# Variants of a minibinder against an archaeal diphthamide synthase domain protein

The target is a diphthamide synthase domain-containing protein from an unclassified member of Candidatus Bathyarchaeota. Its site spans loops, strands and helices, mixing small alanine and glycine residues with acidic and aromatic side chains.

Target sequence: MKVAALFSGGKDSTLAARLVEEEGHDLRCLVTMRSGNPDSYMFHTVNVEAAGLQAEAWGKRWVQAWTQGEKERELDDLKAALEGLPVDGVVSGAIASSYQRDRVERVCGELELTHMSPLWGRGREELLRAVLGEGMKVIFTAVAAQGLDESWLGAELDETAVKRLLQLNAEYGVDPCGEGGEYETLVLDAPWFRRKIVVSKAEKTWDGVSGRYVISEAHLHPKA

Starting binder, 64 residues: RLEEIVRDLGDHMTDEWAARLPVAARAHPERFLRLFAELRRQGGGGDRIRLLYAARRFVFEMEQ

Structure prediction before any mutation:
């Protein structure tokens, strides 16, 4: 089946798109929804463009959808972005939010597209182990949960991080995959990327309870 | 007002948290409303990550 992937550039959307590709589907494009205001986000310019670097690194067509509104307008903008794409299906990284999954399902139904959600209902540790097992290089770019402090920003999602996330789940109810908004990630490299992303300039912001790793310079570099 | 806040937050959470949030909020309505009134006064209403963090922590604490 020819498919488009809803692509945020984080670990979940990247893993979902790869799993569908590994099953033999033809991954035609990566679709990124951007709720950006260009006039107010000079520190976020690289983050807004990070998905484009990832698409180029993967060798995939990148489709952007711009929205000026918030959650209600994003669905209309998603429909507009998907309409007319040469695909039969859409893959999303939805794991455990029926609200989010049902919104994508509704758009797909209206456009007569098959919706695939290969991560849906899988165990959280299983998913984290799959990210590591696929060889993905992932960093934390936002944190907002008890037990996640500014030392996590820019750190790699590795075995130590996985064990700590499982402990925080037991202690404070932190979703180990960040599905409740506990953290955000960015994929810098994977075995199927033709090039890797190298971050050359970044800043941390921290307000006492949440923080962001704001990338201001990043580039594609050859691999081996 | 409480029901609207709970619904809006739950739309951005996992199904598990979205189911637990209204139970905790209805059991402790004055504490819930006071918490979220204070957060909105501080943040200007734009920081979803902070609001979701407060919601998850509230649920966890009320269930202890």
């Amino acid at each position: 089946m020819k498919v488009a992937a809803l692509f945020s550039g984080g670990k979940d959307s990247t893993l979902a798109a790869r799993l569908v590709e590994e099953e033999g589907h033809d991954l035609r494009c990566l679709v990124t929804m951007r709720s950006g205001n260009p006039d107010s986000y000079m520190f976020h310019t690289v983050n807004v463009e990070a998905a484009g670097l990832q698409a180029e690194a993967w060798g995939k067509r990148w489709v952007q959808a711009w929205t000026q509104g918030e959650k209600e307008r994003e669905l209309d903008d998603l429909k507009a972005a998907l309409e007319g794409l040469p695909v039969d299906g859409v893959v999303s990284g939805a794991i455990a939010s029926s609200y989010q999954r049902d919104r994508v399902e509704r758009v797909c139904g209206e456009l007569e597209l098959t919706h695939m959600s290969p991560l849906w209902g899988r165990g959280r540790e299983e998913l984290l182990r799959a990210v590591l097992g696929e060889g993905m290089k992932v960093i934390f770019t936002a944190v907002a949960a008890q037990g996640l402090d500014e030392s996590w920003l820019g750190a790699e999602l590795d075995e130590t991080a996985v064990k700590r996330l499982l402990q925080l789940n037991a202690e404070y109810g932190v979703d180990p995959c960040g599905e409740g908004g506990e953290y955000e990630t960015l994929v810098l490299d994977a075995p199927w990327f033709r090039r890797k992303i190298v971050v050359s300039k970044a800043e941390k912001t921290w307000d006492g309870v949440s923080g962001r790793y704001v990338i201001s310079e990043a580039h594609l570099h050859p691999k081996a | 007002r409480l029901e609207e806040i709970v619904r809006d937050l739950g739309d951005h959470m996992t199904d598990e948290w979205a189911a637990r949030l209204p139970v905790a909020a209805r059991a402790h309505p004055e504490r819930f409303l006071r918490l979220f009134a204070e957060l909105r006064r501080q943040g200007g209403g734009g920081d979803r990550i902070r609001l979701l963090y407060a919601a998850r922590r509230f649920v966890f604490e009320m269930e202890q």

All structures and binding effects described here are computed predictions, not measurements.

In the starting model, binder Asp11, Thr14 and Asp15, around the junction of helices 1 and 2, lie along target Ala96 to Tyr99. Binder helix 4 faces target Ala144 to Gln146, Gly180, Glu182 and Tyr172. Each variant is made from and compared with the parent sequence, meaning the best design up to that point.

## T14H and R56N

The T14H/R56N variant is predicted to engage the target less strongly than the parent sequence and is not kept. In the parent, binder Thr14 rests against target Ala96 and Glu179, while binder Arg56 pairs with target Glu182 and hydrogen-bonds to the Ala144 and Gly180 backbone. The variant cannot be placed reliably. Short, neutral asparagine probably cannot replace arginine, although histidine may also contribute.

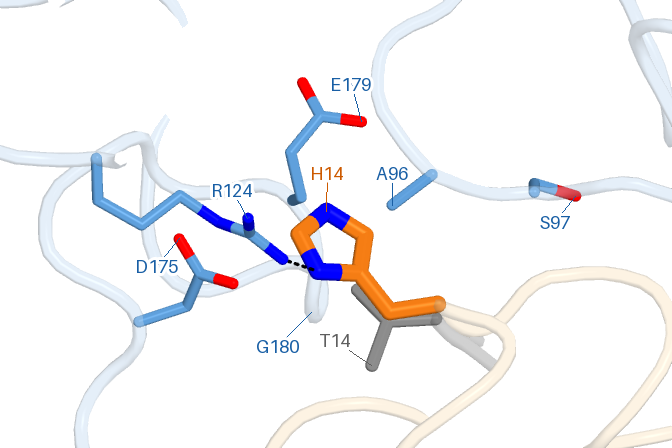
T14H is shown near target Ala96, Asp175 and Glu179, with the old side chain gray, the new one orange and target residues blue. These views use one predicted model apiece and draw its polar contacts as dashes; some don't hold up in repeat predictions, and the text doesn't count them.

## I49E, R50H and Y53T

With I49E, R50H and Y53T present, the binder's hold is expected to loosen, so the parent stays. On binder helix 4, Ile49 touches target Ala144, Arg50 grazes target Asp207 and Ser210, and Tyr53 covers target Ala144 to Gln146 and Val209. No dependable arrangement emerges afterward. Loss of nonpolar surface is a plausible cause.

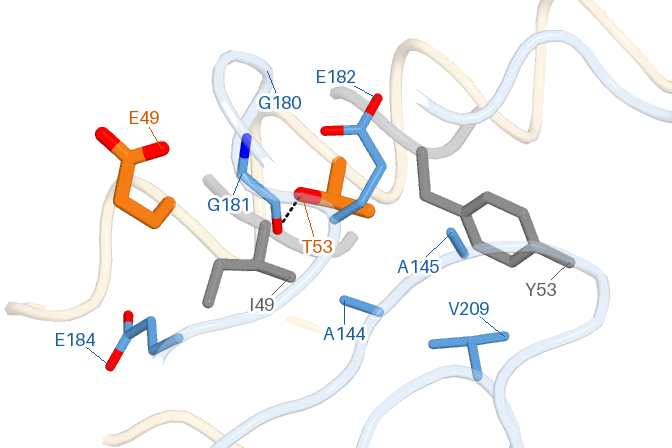
Y53T and I49E are shown with target Ala144, Ala145, Glu184 and Val209.

## D8H, L52K and Y53F

For D8H, L52K and Y53F, predicted binding deteriorates relative to the parent sequence, which is retained. Binder Asp8 and Leu52 only brush target Lys71 and Gly180, respectively, and phenylalanine preserves the ring of Tyr53. The variant's placement is uncertain, and these contacts do not explain the decline.

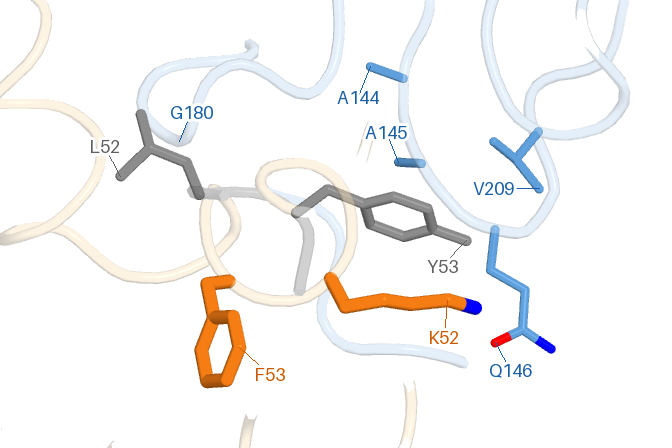
Y53F and L52K appear beside target Ala144, Gln146, Gly180 and Val209.

## D15K, R56L and R57L

Modelled binding strength for D15K/R56L/R57L seems lower than for the parent sequence, and the set is dropped. Binder Asp15 originally hydrogen-bonds to target Ser98 and, backbone to backbone, to Ala96; binder Arg57 hydrogen-bonds to target Gln146. Leucine side chains cannot reproduce the polar bonds of either arginine, which may help explain why no clear binding mode remains.

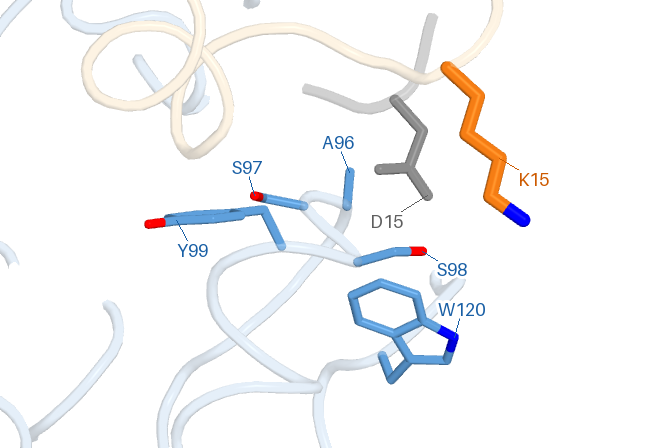
D15K is overlaid on the earlier design's pose, near target Ala96, Ser97 and Ser98.

## T14I, D15L and F60K

If T14I/D15L/F60K is tested, it is expected to come out behind the parent sequence, which therefore stands. The mutations remove polar groups from binder Thr14 and Asp15, next to target Ala96, and the ring that binder Phe60 sets against target Tyr172. Any of these losses could matter, as the new contacts are unresolved.

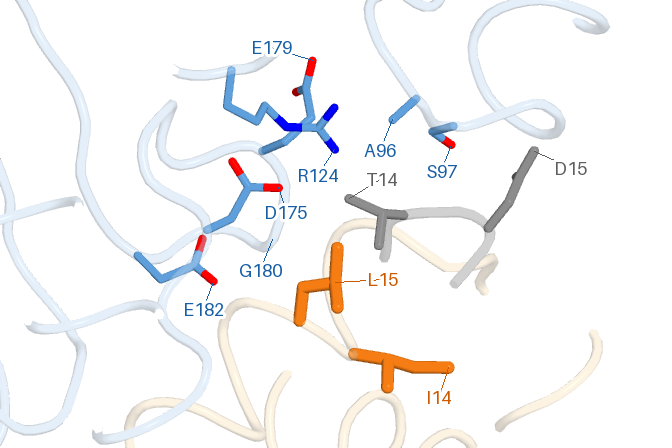
D15L and T14I are overlaid on the earlier design's pose, near target Ala96, Ser97 and Glu179.

## D15M and R50E

Evaluated together, D15M and R50E hurt predicted binding and are discarded. The variant has no trustworthy docked model. Methionine presumably forfeits the hydrogen bonding of binder Asp15 with target Ser98, while glutamate at binder position 50 may repel nearby target Asp207.

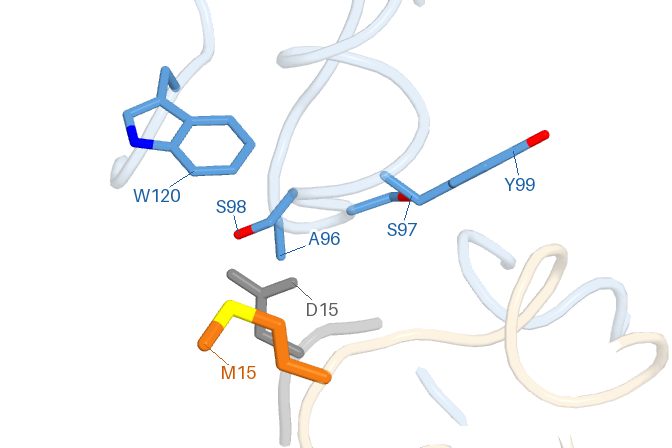
D15M is shown with target Ala96 to Tyr99 and Trp120.

## W17Q and G44Y

The W17Q/G44Y variant is predicted to engage the target far more strongly and becomes the parent sequence. In helix 2, binder Trp17 leans on target Gly173, whereas Gln17 hydrogen-bonds to target Glu182. Binder loop residue Gly44 has no stable contact, but Tyr44 hydrogen-bonds to target Asp207. Binder Asp11 also gains a backbone hydrogen bond with target Gln100, and binder Thr14 reaches target Asp175. Both new side chains offer donors to acidic residues, a likely benefit that cannot be assigned to either alone.

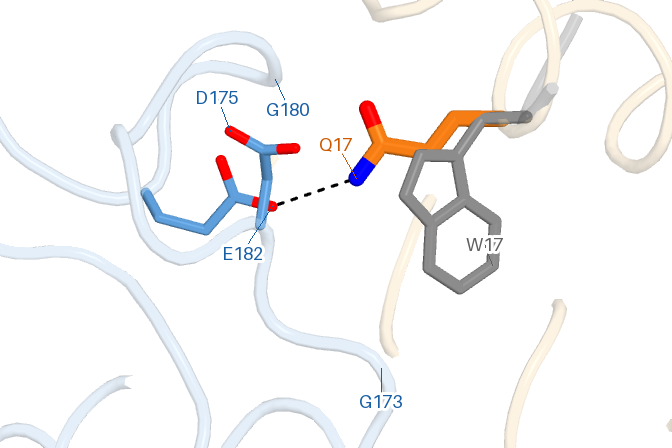
W17Q appears among target Gly173, Asp175, Gly180 and Glu182.

## H12Q and R48I

With H12Q and R48I present, the binder's hold is expected to stay about the same, and neither is carried forward. Binder Gln12, like His12, skims target Glu179 to Gly181, though no longer Gln100. Binder Ile48 loses the faint contact of Arg48 with target Phe43 and His44. Such marginal contacts appear to contribute little.

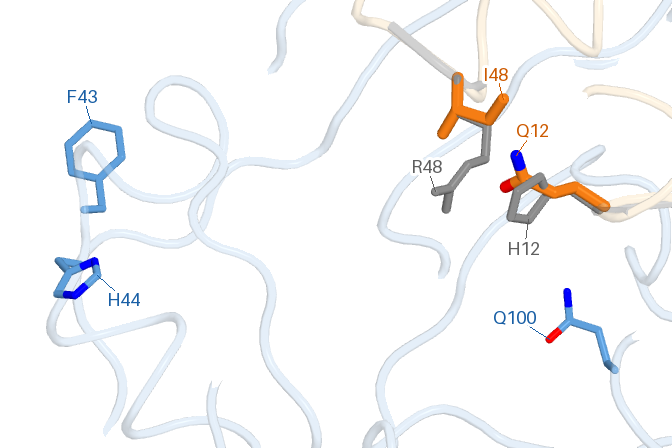
H12Q and R48I are shown with target Phe43, His44 and Gln100.

## D11P and D47E

For D11P and D47E, predicted binding deteriorates sharply, leaving the parent sequence in place. Binder Pro11 keeps contact with target Tyr99 and Gln100 and adds Tyr41, but lacks the salt bridge to Lys71. Binder position 47 has no persistent contact either way. Binder Phe60 gains target Glu171, while binder Thr14 and Tyr44 lose target Asp175 and Asp207, respectively. Proline may distort helix 1 and shift the interface.

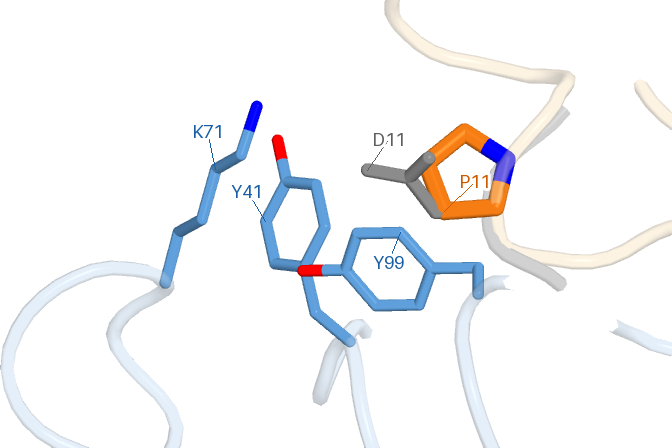
D11P appears beside target Tyr41, Lys71 and Tyr99.

## D11I, I49H and Y53E

Computed binding strength for D11I/I49H/Y53E seems higher than for the parent sequence, and all three are carried forward. Binder Ile49 contacts target Ala142 and Ala144; His49 instead hydrogen-bonds to target Glu184 and the Gly181 backbone. Binder Glu53 keeps target Ala144 and Val209 but releases Ala145 and Gln146. Binder Ile11 gives up the bridge to target Lys71, and binder Tyr44 adds packing against target Asp207. The histidine bonds may outweigh the losses, but their effect is not isolated.

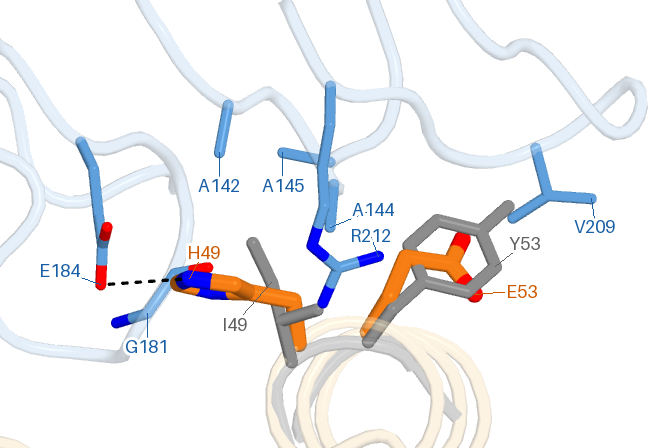
I49H and Y53E are shown with target Ala144, Gly181, Glu184 and Val209.

## T14V and R57I

If T14V/R57I is tested, it is expected to fall far behind the parent sequence, so it is set aside. Binder Thr14 sits among target Ala96, Asp175 and Glu179, and binder Arg57 now lies against target Gln146. The variant's position is undetermined. Valine resembles threonine in shape, so the missing hydroxyl may matter in these acidic surroundings, as may the lost arginine.

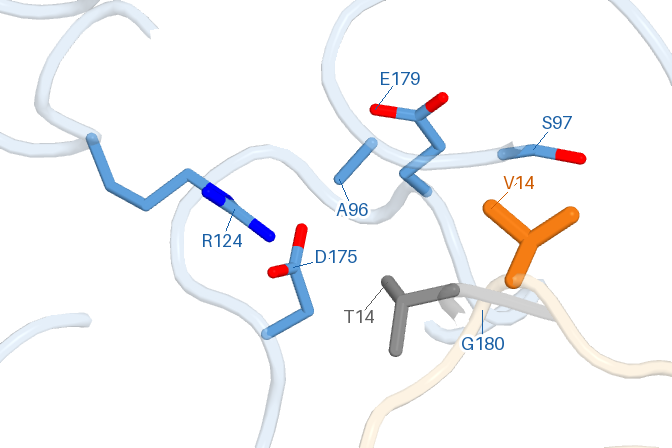
T14V is overlaid on the earlier design's pose, near target Ala96, Asp175 and Glu179.

## D47P and R56M

Evaluated together, D47P and R56M greatly hurt predicted binding and are not kept. In this parent, binder Asp47 forms a salt bridge with target Arg212, and binder Arg56 retains its bonds to target Glu182, Ala144 and Gly180. Neither replacement can supply those interactions, which probably explains the lack of a credible complex.

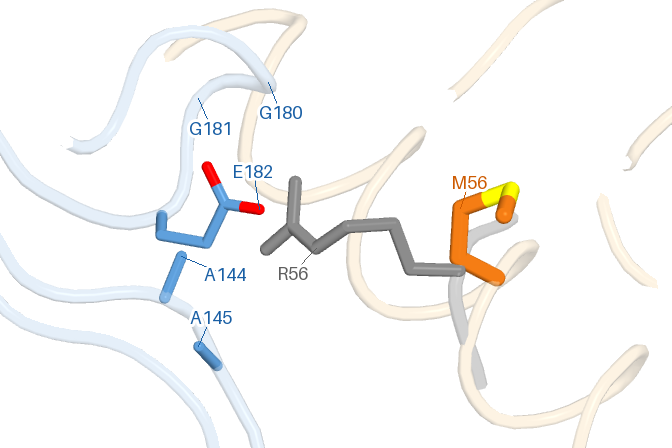
R56M is overlaid on the earlier design's pose, near target Ala144, Gly180 and Glu182.

## L52K and R57K

The L52K/R57K variant is predicted to engage the target far less strongly, and the parent sequence remains. Binder Leu52 lightly touches target Gly180 and Gly181, and binder Arg57 meets target Gln146; neither lysine can be located reliably. Lys52 may bury a charge against the glycines, or position 57 may need arginine's flat guanidinium group.

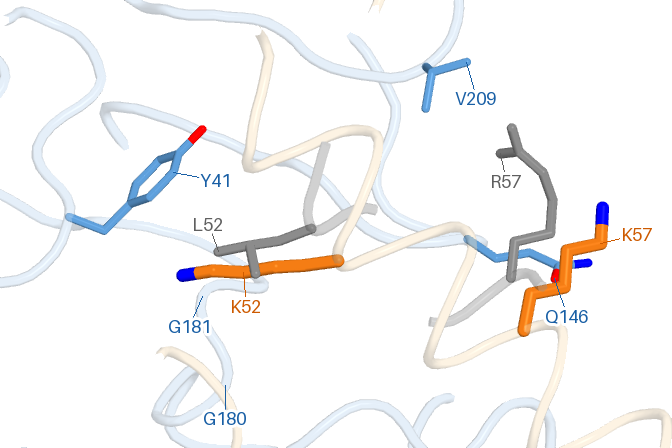
L52K and R57K appear with target Gln146, Gly180 and Gly181.

## R50S and E53M

With R50S and E53M present, the binder's hold is expected to loosen greatly, and both are dropped. Binder Arg50 now pairs with target Asp207 and, like binder Glu53, contacts target Val209. The variant finds no well-defined orientation. Losing the salt bridge is a reasonable explanation, though methionine may share responsibility.

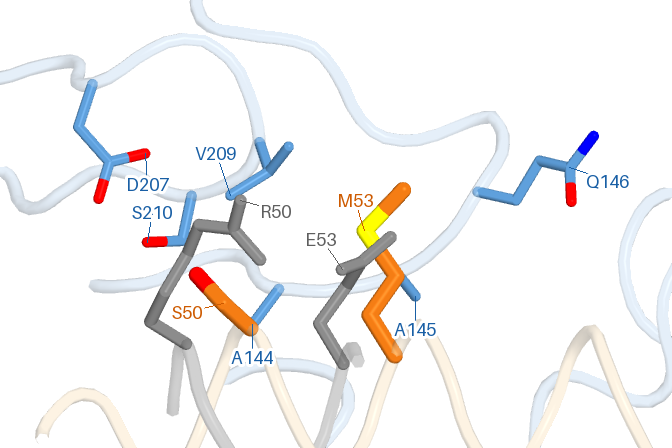
E53M and R50S are shown with target Ala144, Asp207 and Val209.

## R7W, H12N and F60Y

For R7W, H12N and F60Y, predicted binding persists essentially unchanged, and the parent sequence is kept. Binder Arg7 lies near the like charge of target Lys71, whereas Trp7 rests on target Lys71 and Tyr99. Binder Asn12 remains peripheral, and binder Tyr60 preserves contact with target Tyr172. The seemingly favorable tryptophan contacts bring no net gain in this combination.

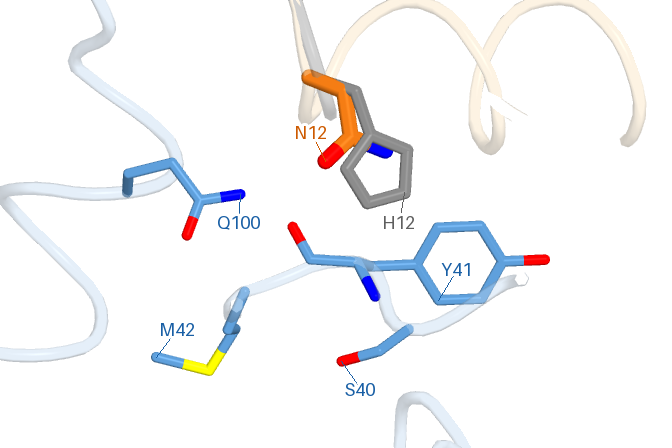
H12N appears near target Ser40, Tyr41, Met42 and Gln100.

## L52D and F60W

Modelled binding strength for L52D/F60W seems lower than for the parent sequence, which stands. Binder Asp52 presses more closely on target Gly181 than leucine does. Binder Trp60 extends from target Tyr172 to Gly173 and Glu171, bonding to the latter's backbone. Binder Arg7 and Asp8 gain contacts, but binder Ile11 loses target Tyr99 and binder Tyr44 loses target Asp207. Local gains may thus come at the cost of fit elsewhere.

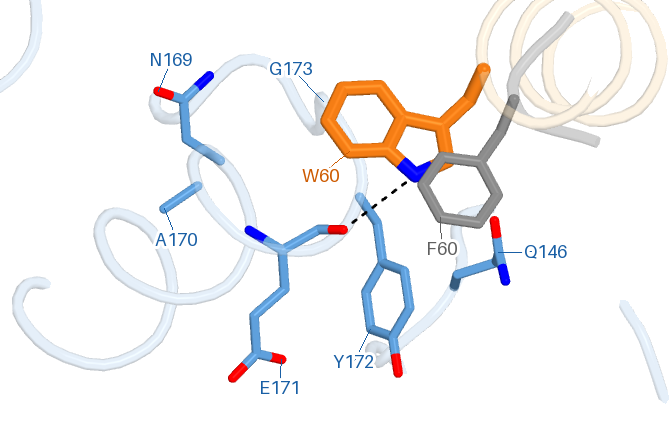
F60W is shown with target Glu171, Tyr172 and Gly173.

## I11D and H49M

If I11D/H49M is tested, it is expected to come out ahead of the parent sequence, and both mutations are kept. Binder Asp11 restores the salt bridge to target Lys71. Binder Met49 exchanges histidine's hydrogen bonds for broad packing across target Ala142, Val143, Ala144, Tyr183 and Glu184. Binder Tyr44 loses its packing against target Asp207 but keeps the hydrogen bond. Flexible methionine plausibly suits this largely nonpolar patch, although the restored charge pair may also contribute.

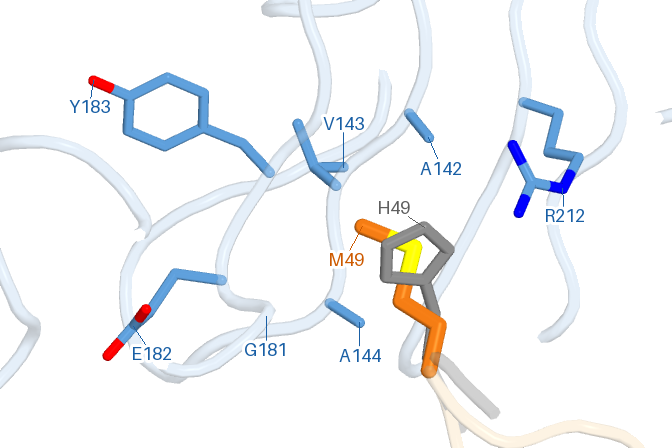
H49M appears against target Ala142, Val143, Ala144 and Tyr183.

## The resulting design and the target's preferences

The I11D/H49M variant is the best overall. It differs from the start by W17Q, G44Y, I49M and Y53E, and is predicted to bind far better, with a confidently modelled interface.

Final sequence: RLEEIVRDLGDHMTDEQAARLPVAARAHPERFLRLFAELRRQGYGGDRMRLLEAARRFVFEMEQ

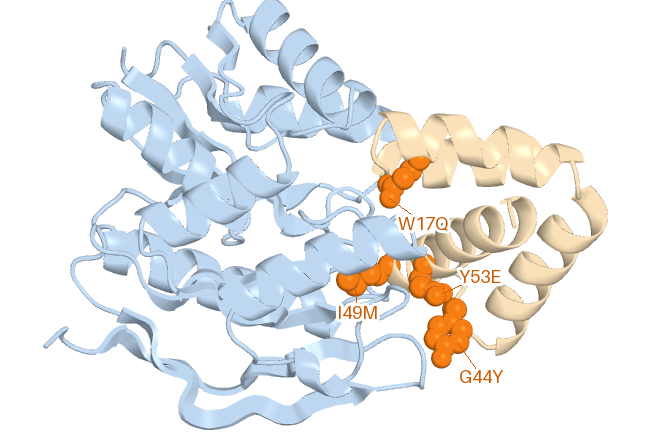
The whole final complex is shown with the target pale blue, the binder pale orange and side chains differing from the start as orange spheres.

The predictions favor a binder that offers hydrogen-bond donors and positive charges to the target's acids: binder Arg56 and Gln17 at target Glu182, and binder Tyr44 and Arg50 at target Asp207. Along target Ala96 to Gln100, they favor small polar side chains, namely binder Thr14, Asp15 and Asp11, the last also pairing with target Lys71. On helix 4, they favor flexible, nonpolar Met49 against the target strands, Arg57 beside target Gln146, and phenylalanine or tyrosine at position 60 against target Tyr172. Binder position 53 need not be aromatic, and positions 7, 12 and 48 appear tolerant.

The predictions disfavor variants that replace binder Thr14, Asp15, Arg50, Arg56 or Arg57, put either charge at position 52, or introduce proline at position 11. Because every variant combines mutations, each of these single-position preferences remains an inference.